# Refining a Minibinder Against a DUF4126 Domain-Containing Protein

The target is a DUF4126 domain-containing protein from Chloroflexales, and the binder is an 80-residue minibinder.

Target sequence: MSAQDIKEGIQYALAFATAGAGTSFSIKAFIPLPAIDAVPQALIIKTMTHQIGQVYGYSNLKGLTAFAGILTGSGSGMKVASELASGLPIAGAGANAATSFALHMTTGISLIIVFELIQQQVITAEYIRNTTTSDITFLLGLASQILADVLRGNDGVEATLAAVAKFKVPSTISA

Starting binder sequence: MTEEERKALAKLAKMAKKFKEMVKNGASIEDLGELAKEVEKILDKHPDSEEIQKRGYNLVAAIFIAIAKAIVRAIKEALQ

In silico complex, binder last:
């Protein structure tokens, strides 16, 4: 159940991050793709949130869509994405695409972690409303470890379950 | 259900059929992206309709999957 949900969620994140990276960044230097604004980046984030939410049976997603926007737009998210992209064997023009891919992937995986925690009743919607910069950084750090596992060819299930286990009674949730 | 919501659902169904034909005919990433933008306009007009949101985002998701597949194919061809 959680394993299937995690696998399906990661497949959605992979597809949407690929679509975003391939249409919004300098990948055109290698492949004659259409105009960079063919796929609105905000629509990718909204669609990712809705589709991963449907995997977990969660249908009212306004707060989570806003949260996903914060993850994507955060300085911590950009730092994590840049670090992951620097490890990819991509030429200079491809570096922006790799950063975008990593940013969207870590956003999607962070949502999967949050949905797993909600499903396990470890956190509530209050976590989302009261998320600190430290909480965002911790979540993105866990998501980056899971992404590295996926990039090595794994399905990410075991790594995600390990990350979820690290959320036992965080100080912001135990109140 | 309102008449406006019924019309929006019918429009989404027509767009889903158009999408399937576009995939069969090898539509460009740009054409697929334009269709996704058209679906988004419907989603934006009906933010409180759960059925429209569900069907619309399911269609946008299918479009993004098709775009992702086209990008992967294009990358593989460029690297050959």
């Amino acid at each position: 159940m959680s394993a299937q949900d995690i696998k399906e969620g990661i497949q959605y994140a992979l597809a949407f991050a690929t679509a975003g990276a391939g249409t919004s960044f300098s990948i055109k230097a290698f492949i004659p793709l259409p105009a960079i604004d063919a796929v609105p980046q905000a629509l990718i984030i909204k669609t990712m949130t809705h589709q991963i939410g449907q995997v977990y049976g969660y249908s009212n997603l306004k707060g989570l869509t806003a949260f996903a926007g914060i993850l994507t737009g955060s300085g911590s998210g950009m730092k994590v994405a840049s670090e992951l992209a620097s490890g990819l064997p991509i030429a200079g023009a491809g570096a922006n695409a790799a950063t975008s891919f990593a940013l969207h992937m870590t956003t999607g995986i962070s949502l999967i972690i949050v949905f797993e925690l909600i499903q396990q009743q470890v956190i509530t919607a209050e976590y989302i409303r009261n998320t600190t910069t430290s909480d965002i950084t911790f979540l993105l750090g866990l998501a980056s470890q899971i992404l590295a596992d996926v990039l090595r060819g794994n399905d990410g299930v075991e790594a995600t379950l390990a990350a979820v286990a690290k959320f036992k009674v965080p100080s912001t949730i135990s109140a | 259900m309102t008449e406006e919501e019924r019309k929006a659902l019918a429009k989404l169904a027509k767009m889903a059929k158009k999408f399937k034909e576009m995939v069969k005919n090898g539509a460009s990433i740009e054409d697929l992206g334009e269709l996704a933008k058209e679906v988004e306009k419907i989603l934006d007009k009906h933010p409180d309709s759960e059925e429209i949101q569900k069907r619309g985002y399911n269609l946008v998701a299918a479009i993004f999957i098709a775009i992702a597949k086209a990008i992967v194919r294009a990358i593989k061809e460029a690297l050959q």

The binder meets the target mainly through its third helix, with its second helix helping at one edge. On helix 3, F64 sits at the center, resting against the target's F16, V39, L43, I44 and T47. Beside it, V60 covers L43 and T47, and A61 lies over F16 and Q51. Further along, I67 meets A19, A68 fits against A15 and T18, and I71 reaches T18, A19 and G22. At the other end, Y57 lies over K46, T47 and H50, while N58 hydrogen-bonds to Q51 and Q54. From helix 2, E40 lies along L43, and the side chain of K37 hydrogen-bonds to the backbone of D37 while touching A38 and P40.

Every structure here is a computed model, and every verdict on binding comes from calculated interface scores, not from an experiment. Each round makes one or more replacements in the parent, the best design so far, and a new design becomes the parent only if it outperforms the old one.

## 1. E34→W + K37→E

Round 1 makes two replacements on helix 2, E34→W and K37→E, and the result underperforms the parent in silico. The parent stays as it is.

W34 does no more than E34 did: both only graze the target's A38. The larger change is at 37, where the lysine's hydrogen bond to the backbone of D37 disappears along with its contact with A38, leaving E37 against P40 alone. A likely reason is charge, since the swap puts an acid near the target's own acidic D37. The two replacements arrive together, so their effects cannot be fully separated.

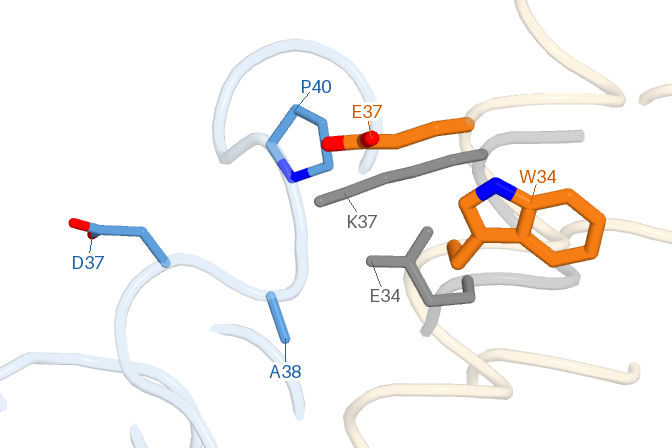
Close-up of E34→W and K37→E near the target's D37, A38 and P40, with old side chains gray, new ones orange and target residues blue. These views use one predicted model apiece and draw its polar contacts as dashes; the discussion ignores those that don't recur across predictions.

## 2. I67→Y

This round tests a single replacement in the middle of helix 3, I67→Y. The tyrosine version is predicted to bind more weakly, and I67 is kept.

The contacts alone do not explain this. I67 rests on the target's A19; Y67 keeps that contact and adds T23 and V39. Nearby, the binder's A74 comes to lie against L33, and A78 against I31. More contact does not bring a better prediction here. Perhaps the larger, more polar tyrosine is a poorer match for this mostly nonpolar surface than compact isoleucine.

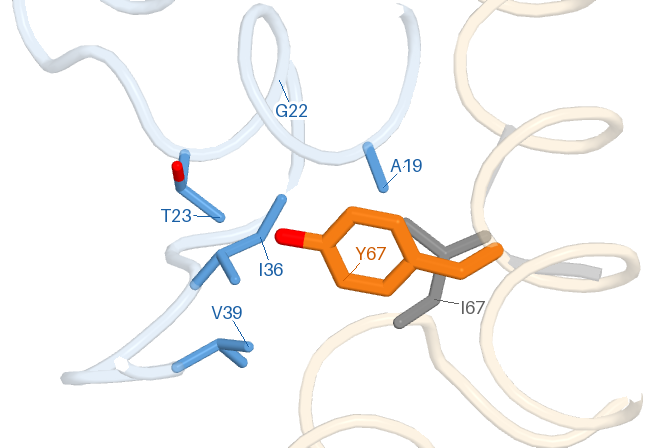
Close-up of I67→Y with the target's A19, G22, T23, I36 and V39.

## 3. A36→F + E40→F + A61→Q

Round 3 combines A36→F and E40→F on helix 2 with A61→Q on helix 3. The triple variant underperforms the parent by a wide margin in silico, so none of it is carried forward.

In the parent, A36 grazes the target's L43, E40 lies along that same leucine, and A61 sits against F16 and Q51. The variant's model is too uncertain for new contacts to be read. All three side chains grow, so crowding is a reasonable suspicion, but nothing shows which replacement does the most harm.

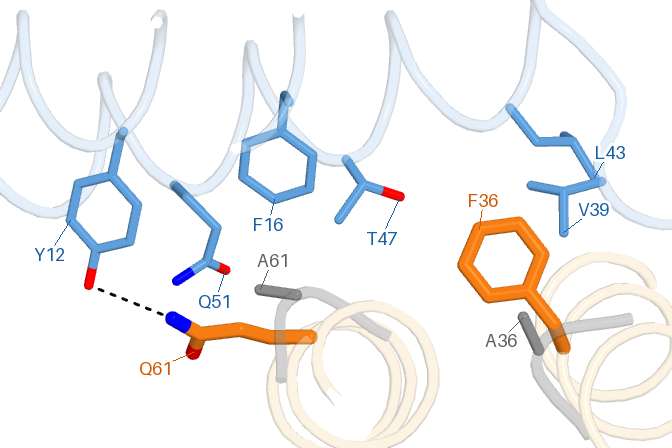
Close-up of A36→F and A61→Q with the target's Y12, F16, V39, L43, T47 and Q51.

## 4. E40→W + A68→L

Here E40→W on helix 2 is paired with A68→L on helix 3, and the pair is predicted to bind far more weakly. The parent is unchanged.

E40 lies along the target's L43, while A68 is a small residue set against A15 and T18. The model of the variant gives no dependable placement for either new side chain. Both are larger than what they replace, and A68 faces a small alanine, so lack of room may contribute. The round cannot say which position matters more.

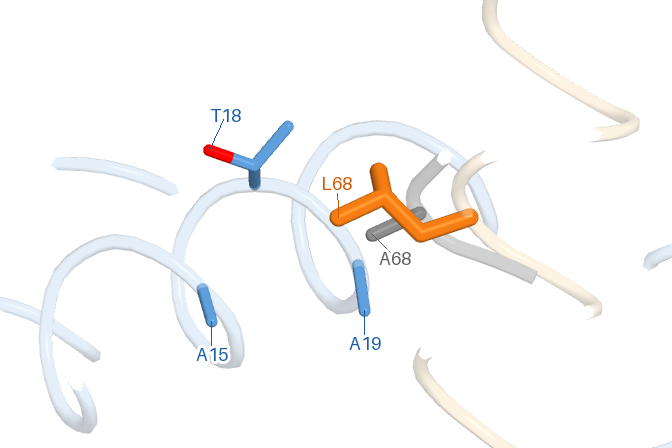
Close-up of A68→L with the target's A15, T18 and A19.

## 5. I29→E + G33→Y

Round 5 moves to the start of helix 2 with I29→E and G33→Y. This version underperforms the parent in silico, and both original residues remain.

I29 only grazes the target's T23, and E29 does little more, brushing G22 and T23. G33 skims A38 and V39, whereas Y33 finds no lasting partner. The losses lie elsewhere: K37 gives up A38 and P40, and F64 gives up V39. One inference is that a bulky tyrosine in place of glycine disturbs how helix 2 rests on the target, though the glutamate may share the blame.

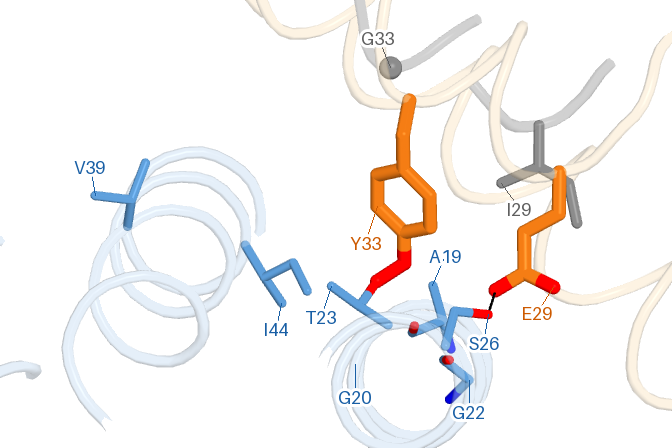
Close-up of I29→E and G33→Y with the target's A19, G20, G22, T23, S26, V39 and I44.

## 6. E34→K + D44→Q + F64→W

This round joins E34→K and D44→Q on helix 2 with F64→W on helix 3. The predicted binding is far weaker than the parent's, and the parent stands.

E34 and D44 are peripheral, merely grazing the target's A38 and K46. F64 is central, touching F16, V39, L43, I44 and T47. With no reliable pose for the variant, its new contacts remain unknown. Tryptophan is aromatic like phenylalanine but larger, so it may not fit the same space; that is only a suspicion while the other two replacements are present.

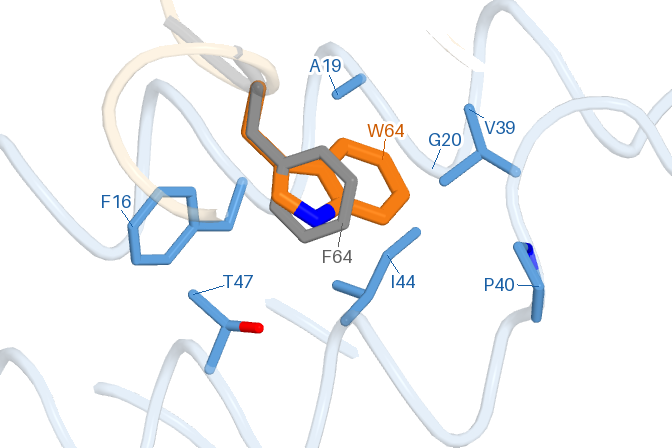
Close-up of F64→W, with the variant laid onto the earlier design's pose, and the target's F16, A19, G20, V39, P40, I44 and T47.

## 7. V60→L

Round 7 makes one replacement on helix 3, V60→L. The new design outperforms the parent in silico and becomes the new parent.

V60 rests against the target's L43 and T47, and L60 rests against the same two residues. The replacement keeps the site nonpolar, which suits a neighbor like L43, but the contacts do not show where the gain comes from.

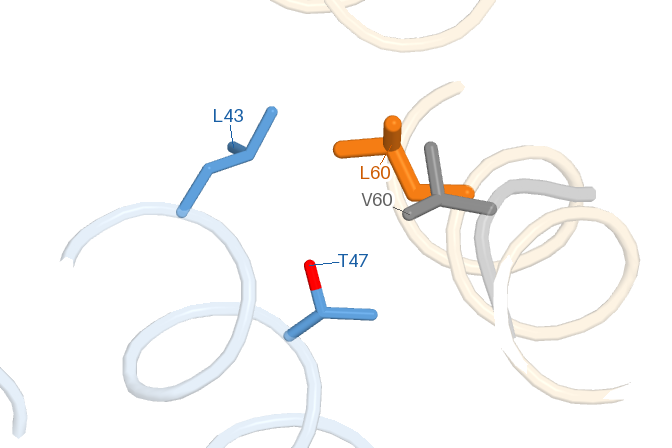
Close-up of V60→L with the target's L43 and T47.

## 8. G26→N + A68→T + A74→E

Now G26→N, in a loop, joins A68→T and A74→E on helix 3. The combination is predicted to bind more weakly than the parent, which keeps its place.

N26, like G26, has no lasting contact with the target. T68 holds T18, adds A15, and its side chain hydrogen-bonds to the backbone of A15 and A19. Elsewhere, the binder's D48 forms a salt bridge with K62 and N58 hydrogen-bonds to H50, but K37 loses P40. At 74, the alanine's contact with L33 gives way to a glancing touch on I31. A charged side chain is a poor partner for leucine, which may help explain the result, though the bundle hides each share.

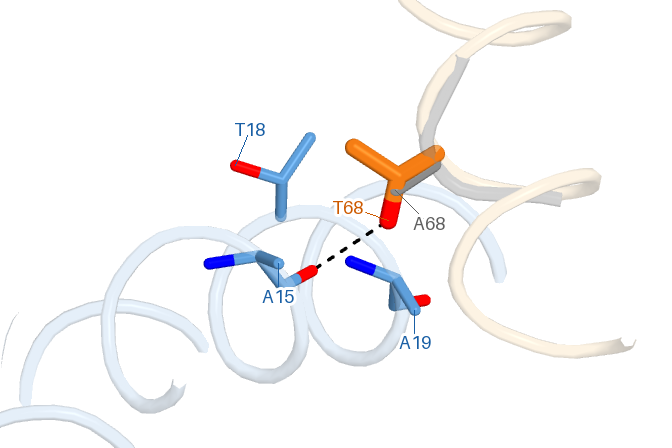
Close-up of A68→T with the target's A15, T18 and A19.

## 9. Y57→G + F64→V + I65→V

Round 9 trims three residues of helix 3: Y57→G, F64→V and I65→V. The outcome is a large drop in predicted binding, and the parent is retained.

Y57 covers the target's K46, T47 and H50; F64 fills the center against F16, V39, L43, I44 and T47; I65 grazes Y12. The variant has no trustworthy modelled pose. Two aromatic rings vanish at once, so lost contact surface is a plausible cause, but the individual contributions stay hidden.

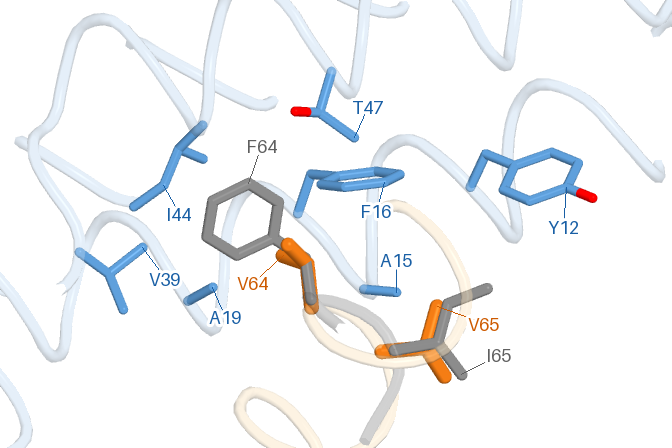
Close-up of F64→V and I65→V with the target's Y12, A15, F16, A19, V39, I44 and T47.

## 10. F64→M

This time F64→M is tested alone. The methionine version underperforms the parent in silico, so F64 stays.

F64 touches the target's F16, V39, L43, I44 and T47. M64 keeps all of these except T47. Methionine is nonpolar too, but it is flexible and has no aromatic ring, which may make it a weaker filler for this central site.

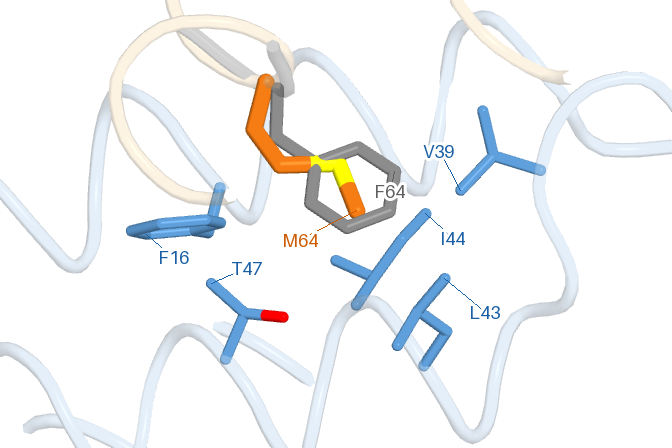
Close-up of F64→M with the target's F16, V39, L43, I44 and T47.

## 11. A68→L + I71→V + A78→L

Round 11 spreads three replacements along helix 3: A68→L, I71→V and A78→L. The variant is predicted to bind far more weakly, and the parent does not change.

In the parent, A68 sits against the target's T18, I71 against A19 and G22, and A78 grazes I31 and P32. No settled pose is available to show what replaces those contacts. Leucine at 68 again adds bulk where alanine faces small neighbors, a possible cause that this mixture cannot confirm.

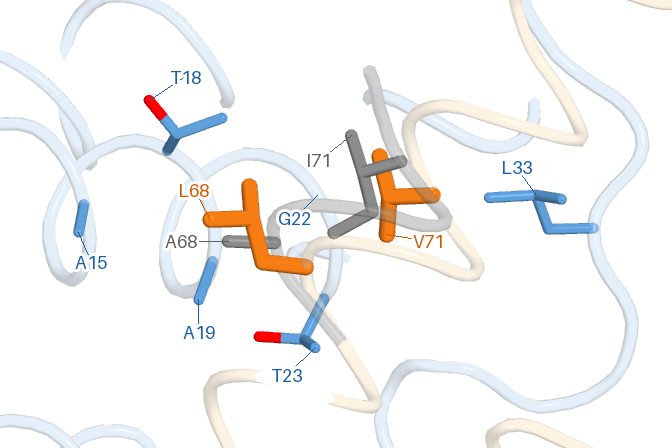
Close-up of A68→L and I71→V with the target's A15, T18, A19, G22, T23 and L33.

## 12. L60→E

A single replacement, L60→E, returns to helix 3. It underperforms the parent by a wide margin in silico, and L60 is kept.

L60 rests on the target's L43 and T47. For E60, the model offers no reliable contacts. Because nothing else changes, the drop belongs to this replacement, and charge is the likely reason: glutamate is a poor partner for the nonpolar L43.

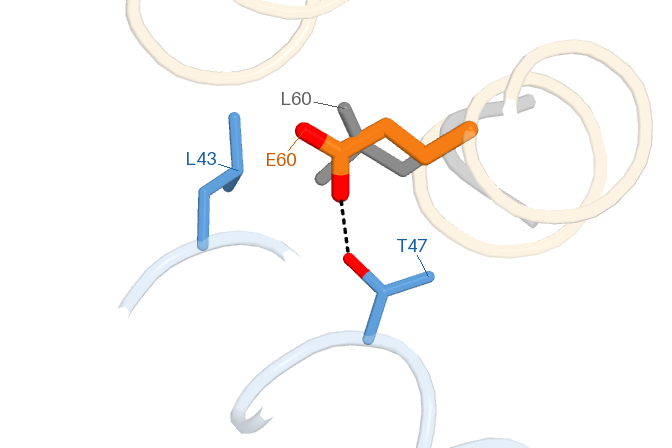
Close-up of L60→E with the target's L43 and T47.

## 13. L60→A

The same position is tested again with L60→A. This version is predicted to bind about as well as the parent, so it is not adopted.

A60 keeps T47 but loses L43, and F64 loses V39. In return, the binder's A36 meets P40, the side chain of K37 hydrogen-bonds to the backbone of D37, and D48 forms a salt bridge with K62. These gains may offset the losses. Small size at 60 appears tolerable as long as the side chain is nonpolar.

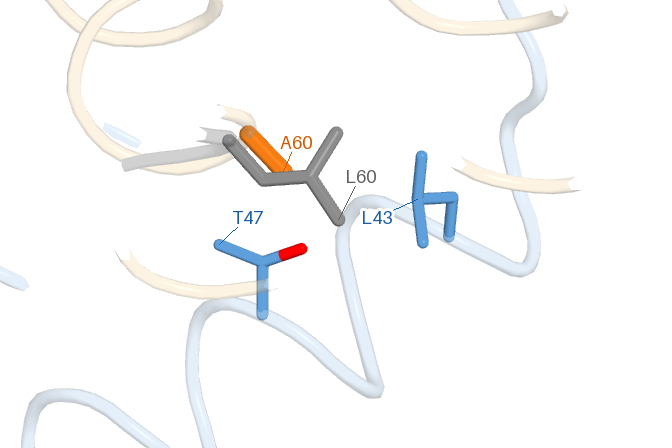
Close-up of L60→A with the target's L43 and T47.

## 14. E34→T + A36→N + I65→V

Round 14 pairs E34→T and A36→N on helix 2 with I65→V on helix 3. The result is predicted to bind far more weakly, leaving the parent in place.

All three original residues touch the target only lightly: E34 at A38, A36 at L43 and I65 at Y12. The variant lacks a dependable pose, and such modest contacts do not explain so large a drop. Polar asparagine near L43 is one possible contributor, but it is not isolated.

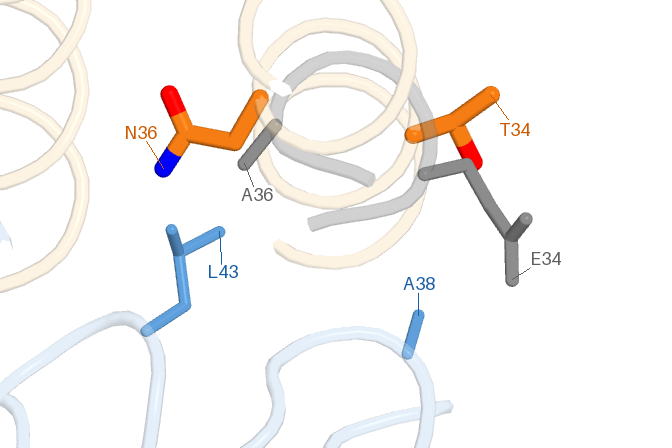
Close-up of E34→T and A36→N with the target's A38 and L43.

## 15. E34→F + I75→Q

This round combines E34→F on helix 2 with I75→Q near the end of helix 3. The pair outperforms the parent in silico and is carried forward.

F34 has no lasting contact with the target, where E34 merely grazed A38. Q75 still rests against I31, as I75 did. The visible gains lie elsewhere: D48 forms a salt bridge with K62, N58 hydrogen-bonds to H50, and I65 settles against Y12. Those contacts could support the improvement, but they do not reveal which replacement produces it.

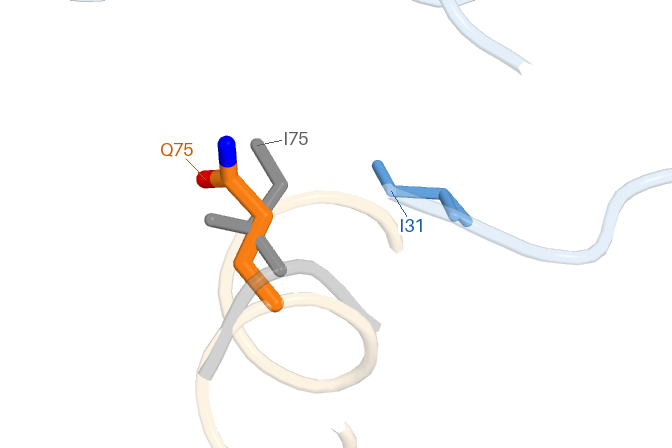
Close-up of I75→Q with the target's I31.

## 16. D44→N + A61→G + V72→E

Round 16 brings D44→N on helix 2 together with A61→G and V72→E on helix 3. The triple variant is predicted to bind more tightly and becomes the parent.

Neither D44 nor N44 holds the target, and G61 grazes F16, T47 and Q51 just as A61 did. V72 had no lasting contact, while E72 brushes T18, S24 and S26, where a polar side chain is chemically at home. Nearby, I71 gains T23 and L33 and A74 gains L33, although N58 loses its hydrogen bond to H50. The credit belongs to the set.

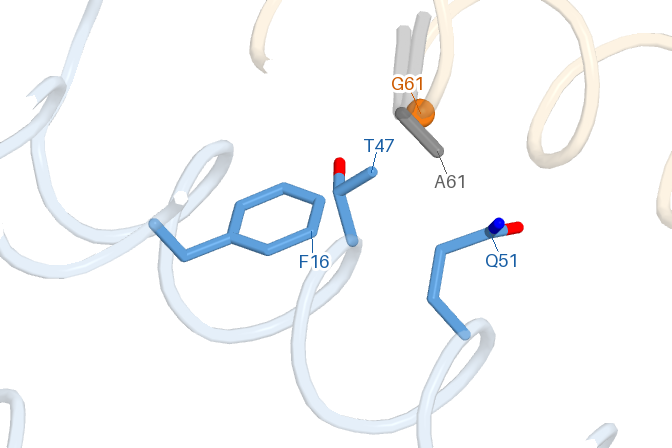
Close-up of A61→G with the target's F16, T47 and Q51.

## 17. A74→V

Next comes A74→V, alone on helix 3. Its predicted binding is level with the parent's, so A74 remains.

Both A74 and V74 rest on the target's L33. With valine, the neighboring E72 hydrogen-bonds to S26, and L79 reaches A29. These additions do not shift the overall prediction. Both side chains are small and nonpolar, which may be why the site accepts either.

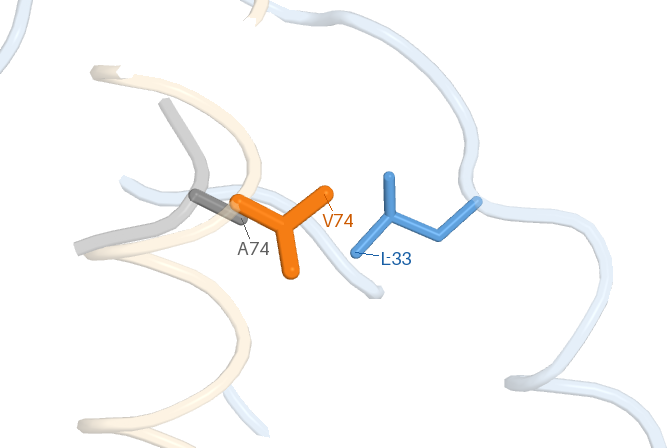
Close-up of A74→V with the target's L33.

## 18. I71→P

Round 18 places a proline within helix 3, I71→P. The variant underperforms the parent by a wide margin in silico, and I71 is retained.

I71 touches the target's T18, G22, T23 and L33; P71 keeps only L33. The damage spreads to its neighbors, as A74 loses L33 and Q75 loses both its hydrogen bond to T23 and its contact there. Proline is a well-known helix breaker, so a disturbed helix is the likely explanation.

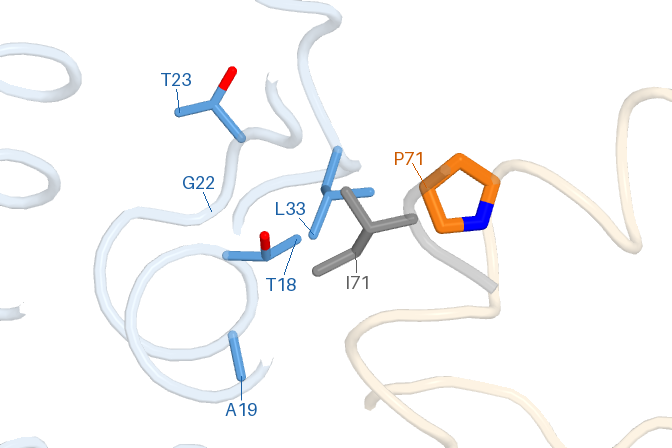
Close-up of I71→P with the target's T18, A19, G22, T23 and L33.

## The final design

The best design is the parent left standing after round 18. It carries E34→F, D44→N, V60→L, A61→G, V72→E and I75→Q, and it is predicted to bind far more tightly than the start.

Final binder sequence: MTEEERKALAKLAKMAKKFKEMVKNGASIEDLGFLAKEVEKILNKHPDSEEIQKRGYNLLGAIFIAIAKAIERAQKEALQ

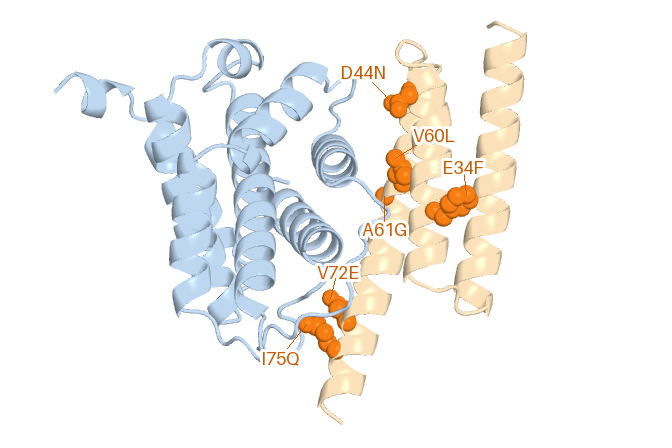
The whole final complex, with the target pale blue, the binder pale orange, and the side chains that differ from the start shown as orange spheres.

## What this target wants from a binder

The predictions favor a nonpolar helix 3 with F64 at its center, against the target's F16, A19, V39, L43, I44 and T47. Methionine alone is worse there, and tryptophan and valine appear only in failing combinations. Position 60 wants a nonpolar side chain: leucine improves on valine, alanine roughly equals leucine, and glutamate is strongly disfavored. I67 is preferred to tyrosine. I71 should not become proline, while valine there remains unresolved.

Small residues suit positions 68 and 74. Alanine or valine serves at 74, facing L33. Larger or more polar choices at 68, and glutamate at 74, appear only in losing combinations, so the case against them is suggestive. The same caution applies to replacing K37, which reaches the backbone near A38 and touches P40, and E40, which lies along L43.

Toward the end of helix 3, polar side chains can pay off. In the final model, Q75 hydrogen-bonds to T23 and to the backbone of S24 and I31, and E72 lies near S24 and S26, though both arrived in combinations. At the other end, Y57 over K46, T47 and H50, N58 bonded to Q54, and D48 paired with K62 look worth keeping, but none has been tested alone. Above all, the predictions favor avoiding charge against L43 and anything that breaks helix 3.